Interviewer: The surface this nanobody covers on its target, a Planococcus monooxygenase, brings together the N-terminal loop, a strand with its neighboring loops, and a helix near the C-terminus.

The target sequence is: MSKGKAGKVYGGMRLPWIETDIGDNFAPLRSVDWQIHIYGKAQPELIDFARSQSLQLHEFAWEARMQDAGFKQDALYLIRPDGHVALASDKQWVRVLKMYLEAFGIVAFGAE

The starting nanobody, numbered sequentially along its chain, is: EVQLVESGGGLVQPGGSLRLSCAASGRIDNIFFMGWYRQAPGKGRELVAGIFPDLGTTGYADSVKGRFTISRDNAKNTLYLQMNSLRPEDTAVYYCAFNLWDEDSDSGDSYEYWGQGTLVTVSS

A model of the two together, with the target as the first chain:
Amino acid sequence: MSKGKAGKVYGGMRLPWIETDIGDNFAPLRSVDWQIHIYGKAQPELIDFARSQSLQLHEFAWEARMQDAGFKQDALYLIRPDGHVALASDKQWVRVLKMYLEAFGIVAFGAE
Amino acid sequence: EVQLVESGGGLVQPGGSLRLSCAASGRIDNIFFMGWYRQAPGKGRELVAGIFPDLGTTGYADSVKGRFTISRDNAKNTLYLQMNSLRPEDTAVYYCAFNLWDEDSDSGDSYEYWGQGTLVTVSS
């Protein structure tokens, strides 16, 4: 089920913790739901897709310490409800993400 | 370098079948996604079927489920699309695309390679 690598973050590992200017990156994980993290800027197509799926998308404006923690700027990280990375991709391949969700029957809990 | 060549398109009557092939040349390590896409006149390109080779899972657009089957030949890195029970609305240019990790990158850079397309026309 887990797939990919972007920076030093790869599918299957626990999402690395990091403090950011707007708070730590684990704060959104309190929803205990599937979610996307972008350390940088999400593309409009990804934002629209996430909204259509009721899939949380969290942007953290890029900071140099994110690279030190192993994140790649503008990469897509799909995170499981348990806080592990399901999919890590250096580019925001929206159609590949869509097929990934469909192939594994992934539906965010908030979508229902 | 990777080159993709589609074949198997053509004219077929409704209810017929076609098998599309996508042959990859060059060194094809670290493929993480293989897909068939189609583009009908006046429409955007849509993903029809895909495989995640390392995970062994496939997925299909709702419009083709039960009629189309995606598969691959492990020995040749060839991707197939078996299209059964074809309908006029399946008429489109079909493209294959592979998404690969860069072998020489420690940071996980990826790339998308496309074929030139093969025309499928479903018409009486």
């Amino acid at each position: 089920m887990s797939k990919g690598k972007a920076g030093k973050v790869y599918g299957g590992m626990r999402l690395p913790w990091i403090e950011t200017d707007i708070g730590d990156n684990f704060a959104p994980l309190r929803s205990v739901d599937w979610q996307i993290h972008i350390y940088g800027k999400a593309q409009p197509e990804l934002i629209d897709f996430a909204r259509s799926q009721s899939l949380q998308l969290h942007e953290f404006a890029w900071e140099a310490r994110m690279q030190d923690a192993g994140f790649k700027q503008d990469a897509l990280y799909l995170i499981r409800p348990d806080g592990h990375v399901a999919l890590a991709s250096d580019k925001q391949w929206v159609r590949v993400l869509k097929m990934y969700l469909e192939a594994f029957g992934i539906v965010a809990f908030g979508a229902e | 370098e990777v080159q993709l060549v589609e074949s198997g398109g053509g004219l077929v009557q409704p209810g017929g079948s076609l098998r599309l092939s996508c042959a990859a040349s060059g060194r094809i390590d670290n493929i993480f996604f293989m897909g068939w896409y189609r583009q009908a006149p006046g429409k955007g390109r849509e993903l029809v079927a895909g495989i995640f080779p390392d995970l062994g899972t496939t997925g299909y657009a709702d419009s083709v489920k039960g009629r189309f089957t995606i598969s691959r030949d492990n020995a040749k890195n060839t991707l197939y699309l078996q299209m059964n029970s074809l309908r006029p609305e399946d008429t489109a240019v079909y493209y294959c695309a592979f998404n690969l990790w860069d072998e020489d990158s420690d940071s996980g850079d990826s790339y998308e390679y496309w074929g030139q397309g093969t025309l499928v026309t479903v018409s009486s």

How does it sit there?

Designer: CDR1, CDR2 and the framework cover the target's helix around Arg95, Val96 and Met99. Asp54 in CDR2 pairs with the target's Lys3, while CDR3 runs from the N-terminal loop to the target's Lys72, Asp90 and Trp93. All the structures and binding outcomes here come from computation, not measurement.

Interviewer: Each variant is built on the running best and compared with it. What does G50Y, in CDR2, do?

Designer: It is predicted to weaken binding severely. Gly50 only grazes the target's Met99, and with tyrosine the nanobody has no reliable placement. There is probably too little room for a ring.

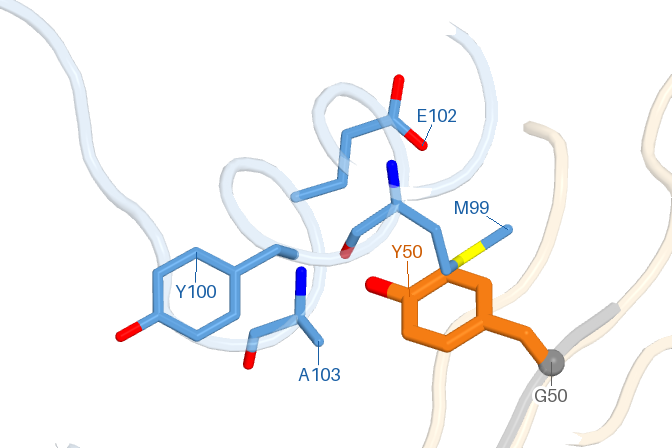
G50Y overlaid on the earlier pose near Met99, Tyr100, Glu102 and Ala103, with the old side chain gray, the new one orange and target residues blue. Each close-up shows one of several predicted models, with close polar atoms joined by dashes; the text follows the consensus of the predictions, so the two can differ.

Interviewer: And G108S+S110R, in CDR3?

Designer: The predicted effect is strongly negative. Gly108 lightly touches the target's Lys5 and Asp90, while Ser110 hydrogen-bonds to its Asp90, Lys91 and Trp93. The variant finds no dependable pose. Arginine could be too long, or the loop could need glycine's flexibility.

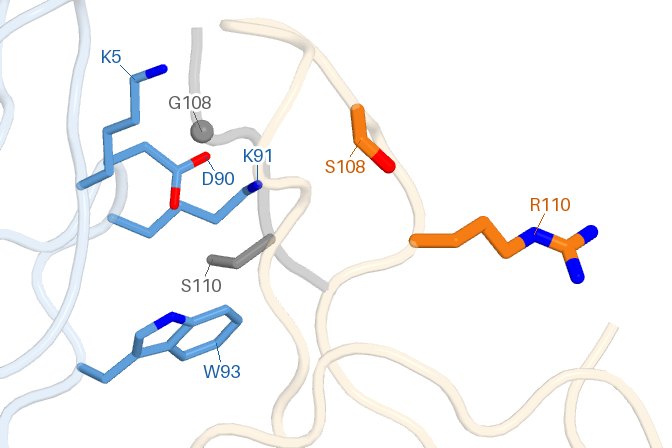
G108S+S110R overlaid on the earlier pose, with target Lys5, Asp90, Lys91 and Trp93.

Interviewer: What about F33L+S110F, spanning CDR1 and CDR3?

Designer: This variant is expected to be a much weaker binder, with no settled position. It shrinks the side chain lying on the target's Val96 and Met99, and replaces a hydrogen-bonding hydroxyl with a bulky ring. Either could be responsible.

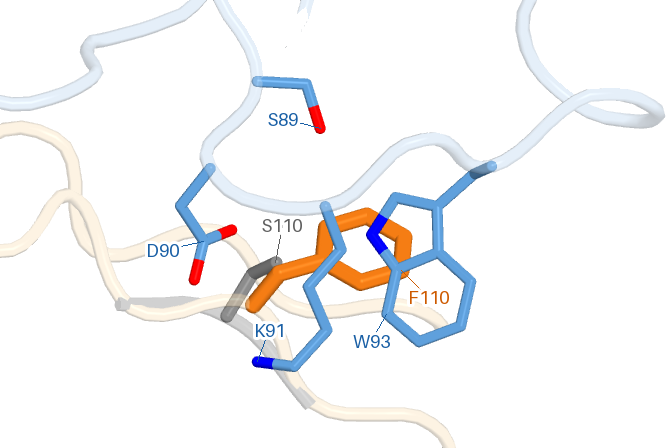
S110F overlaid on the earlier pose, with target Ser89, Asp90, Lys91 and Trp93.

Interviewer: What happens with S110Q alone?

Designer: It is predicted to impair binding greatly, and the pose becomes uncertain. Glutamine can form hydrogen bonds, so polarity is apparently not enough. It may be too long for serine's place beside the target's Asp90 and Trp93.

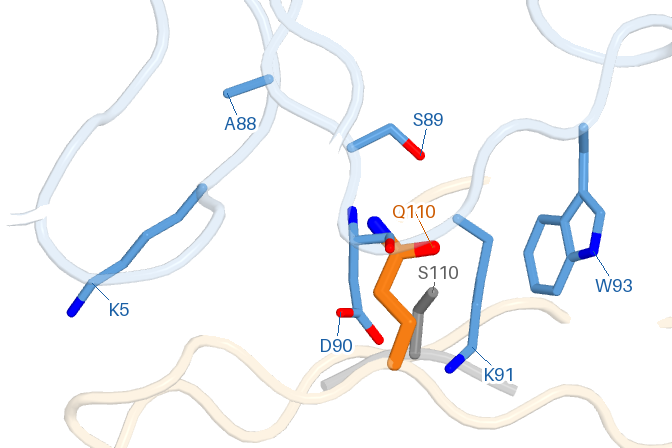
S110Q with target Lys5, Ser89, Asp90 and Trp93.

Interviewer: How does I31S+G50A fare?

Designer: It is expected to reduce affinity sharply, and no convincing complex emerges. Ile31 has no steady target contact, though it may support CDR1. Even a methyl at position 50 could crowd the target's Met99, but the two effects cannot be separated.

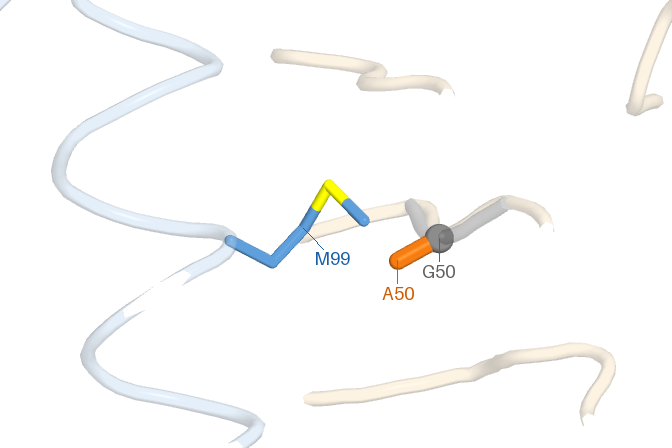
G50A overlaid on the earlier pose, with target Met99.

Interviewer: And S110H?

Designer: Binding is predicted to weaken drastically, without a trustworthy pose. Histidine's rigid ring may be unable to fit where serine bonds to the target's Asp90 and Trp93.

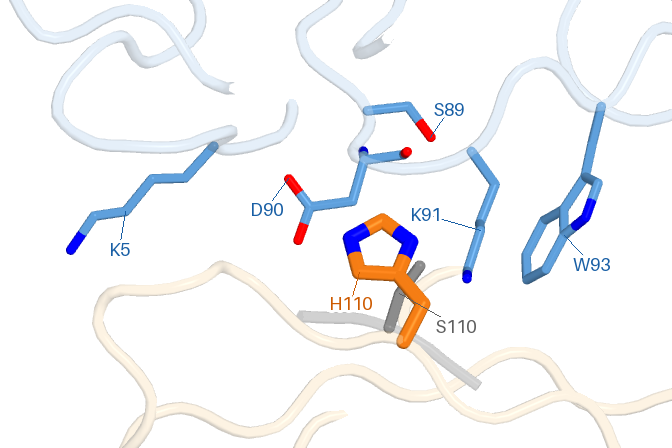
S110H with target Lys5, Ser89, Asp90 and Trp93.

Interviewer: What does Y111L do, next door in CDR3?

Designer: The predicted effect is negative. Tyr111 only brushes the target's Trp93, and leucine makes no steady contact. The binder's Asn99 gains contact with Trp93, but Ser110 loses its hydrogen bonds to the target's Lys91 and Trp93, and Asp106 loses its bond to the target's Lys5. Tyrosine may help shape the loop.

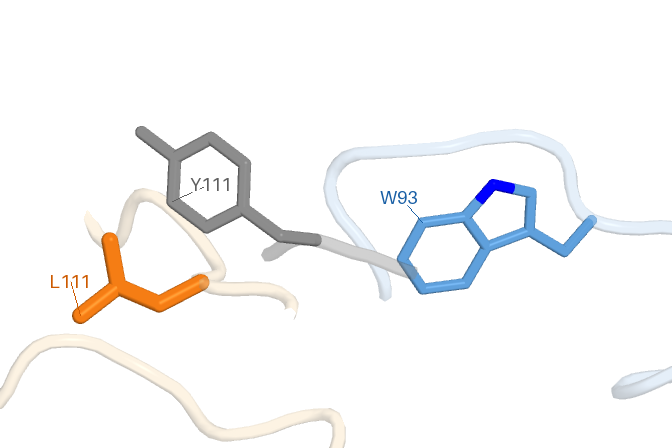
Y111L with target Trp93.

Interviewer: What about S110N?

Designer: It is predicted to improve binding, and it becomes the running best. Asparagine gives up serine's hydrogen bonds to the target's Lys91 and Trp93, but bonds to its Ser89 and the backbone of Lys5 and Asp90, and rests against Trp93. A short amide seems able to bridge these two stretches of the target. Elsewhere, Phe32 gains contact with the target's Gly4 and Leu87, and Tyr37 hydrogen-bonds to its Arg95, while Leu55 and Asp106 lose contacts.

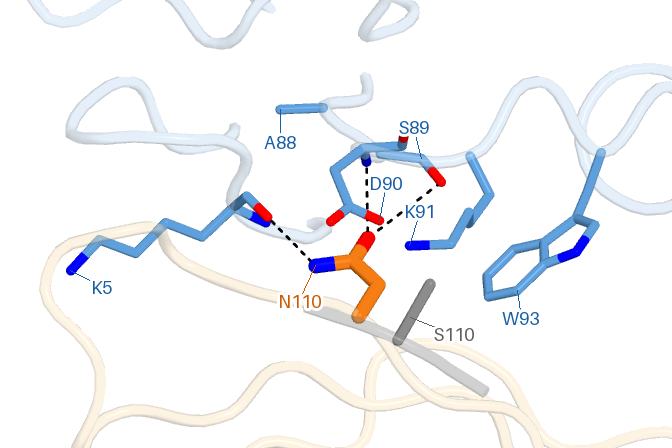
S110N with target Lys5, Ser89, Asp90, Lys91 and Trp93.

Interviewer: With Asn110 carried forward, how does F52V+G59T in CDR2 do?

Designer: It is expected to be a far weaker binder, lacking a reliable pose. Phe52 spans the target's Val96, Met99, Tyr100, Ala103 and Phe104, a patch valine is probably too small to cover. Threonine also adds bulk where Gly59 skims that helix, so the cause is ambiguous.

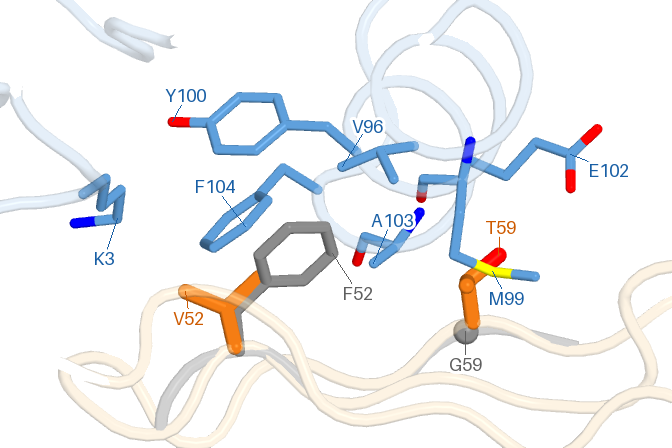
F52V+G59T overlaid on the earlier pose, with target Val96, Met99, Tyr100, Ala103 and Phe104.

Interviewer: And T58I, in the same loop?

Designer: The predicted effect is heavily negative, and the placement becomes uncertain. Thr58 makes only glancing contact with the target's Ala103, so the contacts do not explain this.

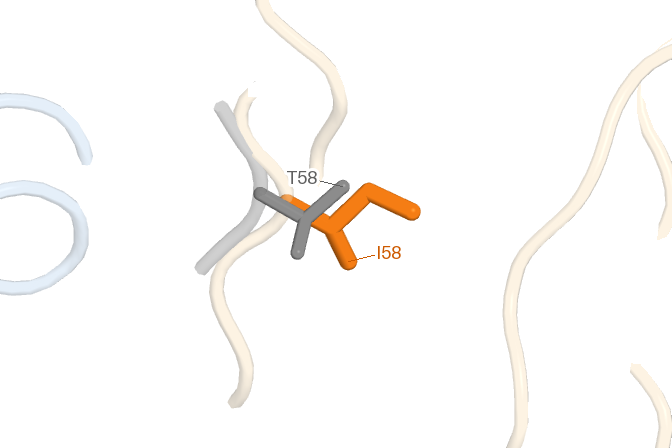
T58I, with no target residue near enough to be drawn.

Interviewer: What comes of T58V+N110L?

Designer: It is predicted to impair binding severely, with no credible pose. Both mutations exchange a polar side chain for a nonpolar one of similar size. Leucine cannot make the amide's hydrogen bonds to the target's backbone, but losing the Thr58 hydroxyl may matter too.

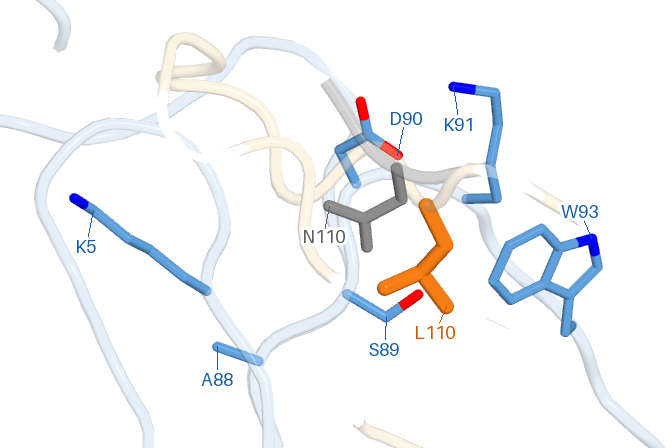
N110L overlaid on the earlier pose, with target Lys5, Ser89, Asp90 and Trp93.

Interviewer: What about Y111W?

Designer: Affinity is expected to fall steeply. Tryptophan brushes the target's Trp93 just as tyrosine does, and Leu55 even regains contact with the target's Lys3 and Phe104. The contacts offer no explanation, though both leucine and tryptophan fare worse than tyrosine here.

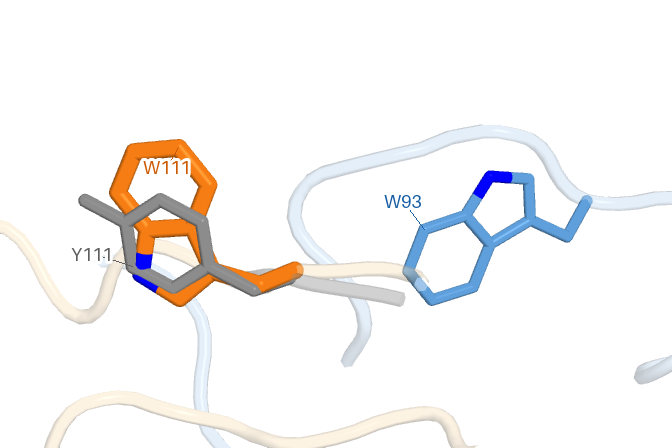
Y111W with target Trp93.

Interviewer: And G59L, in CDR2?

Designer: It is predicted to weaken binding greatly, leaving no dependable pose. Gly59 lies just against the target's Met99 and Ala103. This mutation stands alone, which suggests that the spot has little room for a side chain.

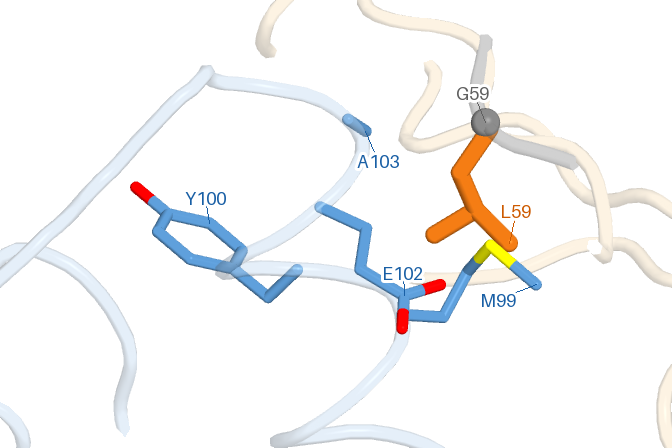
G59L overlaid on the earlier pose, with target Met99, Tyr100, Glu102 and Ala103.

Interviewer: How does nearby T57V fare?

Designer: The predicted effect is very negative. Thr57 touches the target's Ala103 and Phe104, whereas valine keeps only Phe104. Phe52 loses both, although Leu55 regains Phe104. Since valine nearly matches threonine in shape, a short polar group may help seat CDR2 here.

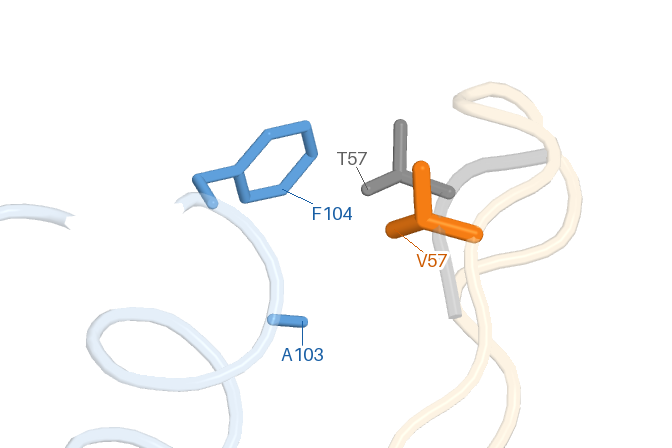
T57V with target Ala103 and Phe104.

Interviewer: What does F32T do in CDR1?

Designer: It is expected to reduce affinity greatly. Phe32 lies against the target's Gly4, Leu87 and Trp93, while threonine only just reaches Gly4. Asp54 gains contact with the target's Lys3, but Asn110 loses its hold on the target's Ser89 and Trp93. The ring seems to fill a space that also steadies CDR3.

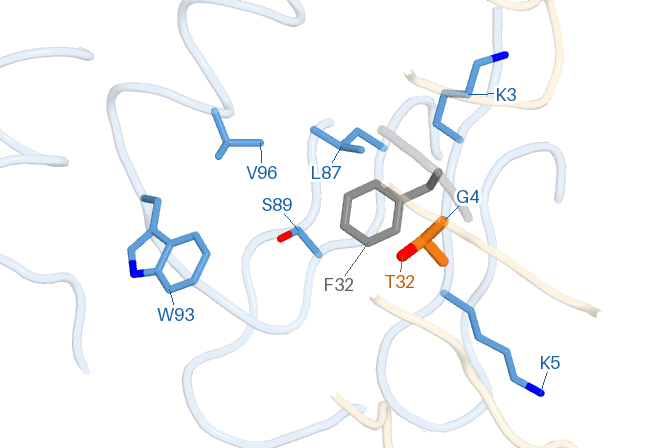
F32T with target Gly4, Leu87, Ser89 and Trp93.

Interviewer: And L55Y+E112S, in CDR2 and CDR3?

Designer: A much weaker binder is expected, with no clear placement. Leu55 hardly meets the target's Lys3, but Glu112 lies against its Trp93 and forms a salt bridge with its Arg95. Serine cannot supply that charge, though the larger tyrosine could also be at fault.

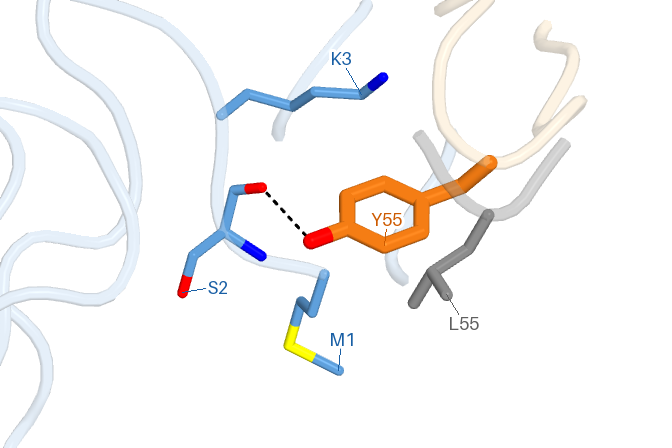
L55Y with target Met1, Ser2 and Lys3.

Interviewer: What about T57N+S107D, in those same loops?

Designer: The pair is predicted to strengthen binding and becomes the running best. Asn57 keeps contact with the target's Ala103 and Phe104 and adds a hydrogen bond to the Ala103 backbone. Asp107 preserves serine's backbone bond to the target's Gly7 and now touches its Lys72, where a negative charge plausibly helps. Neither mutation can be credited alone.

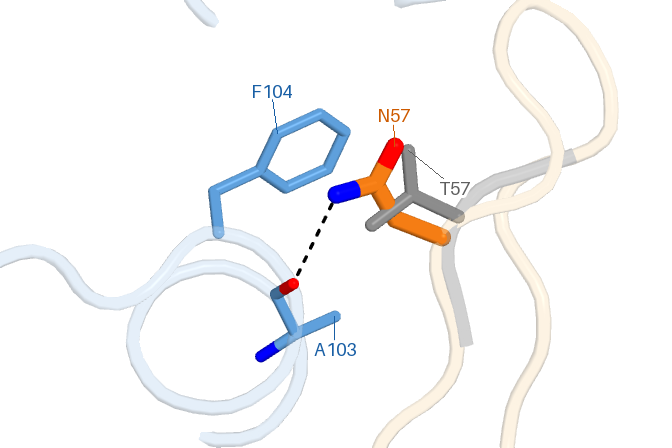
T57N with target Ala103 and Phe104.

Interviewer: Building on that, what does F33D+N57K do?

Designer: It is predicted to impair binding. Asp33 forms a salt bridge with the target's Arg95 and still touches Met99, but loses Val96. Lys57 keeps the target's Phe104 but loses Ala103 and its hydrogen bond. Phe32, Leu47 and Phe52 also lose contacts with the target's Trp93, Arg95 and Val96 respectively. The salt bridge and several new contacts with the target's Lys3 apparently fail to compensate.

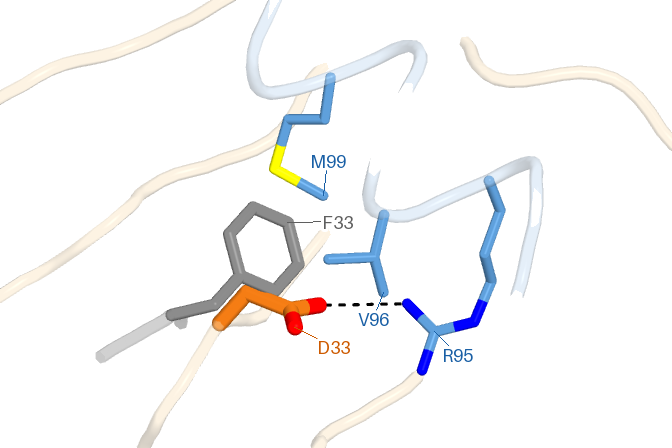
F33D with target Arg95, Val96 and Met99.

Interviewer: And G59I+G108H?

Designer: The predicted effect is strongly negative, with no stable placement. Gly59 skims the target's helix, and Gly108 its Lys5 to Gly7 stretch and Asp90. Crowding at position 59 would fit the leucine result, but histidine may contribute.

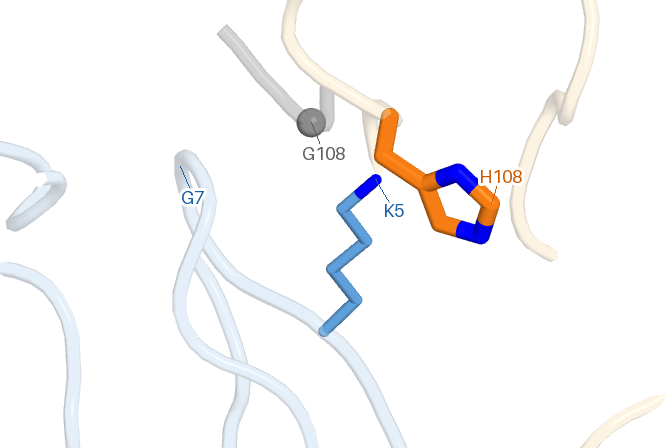
G108H overlaid on the earlier pose, with target Lys5 and Gly7.

Interviewer: Which design comes out best overall?

Designer: The one carrying T57N+S107D+S110N. It is expected to be a far stronger binder than the start, and its interface is predicted with confidence.

Its sequence is: EVQLVESGGGLVQPGGSLRLSCAASGRIDNIFFMGWYRQAPGKGRELVAGIFPDLGNTGYADSVKGRFTISRDNAKNTLYLQMNSLRPEDTAVYYCAFNLWDEDSDDGDNYEYWGQGTLVTVSS

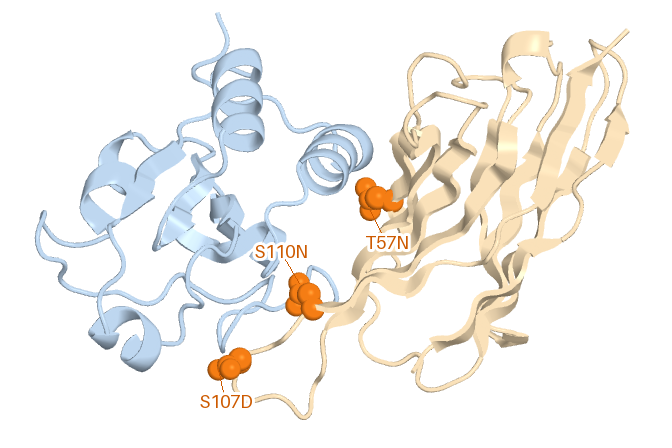
The final complex, with the target pale blue, the binder pale orange and the side chains that differ from the start as orange spheres.

Interviewer: So what does this target want from a binder?

Designer: The predictions favor aromatic cover on its hydrophobic patches: Phe32 against the target's Leu87 and Trp93, and Phe33 and Phe52 against the helix around its Val96 and Met99. They favor short amides that reach the target's backbone, with Asn110 bonding to Lys5 and Asp90, and Asn57 to Ala103.

In the modelled complex, charges complement the target: Asp54 meets its Lys3, Asp107 and Asp109 its Lys72, Glu112 its Arg95, and Lys65 its Glu102. Those pairings are not tested individually.

The predictions argue against bulk at Gly50 and Gly59, long or ring-shaped side chains at position 110, shrinking Phe32, and nonpolar replacements for residues 57 and 58. They also favor keeping Tyr111 and, less certainly, Gly108. Even a residue that scarcely contacts the target can be costly to change.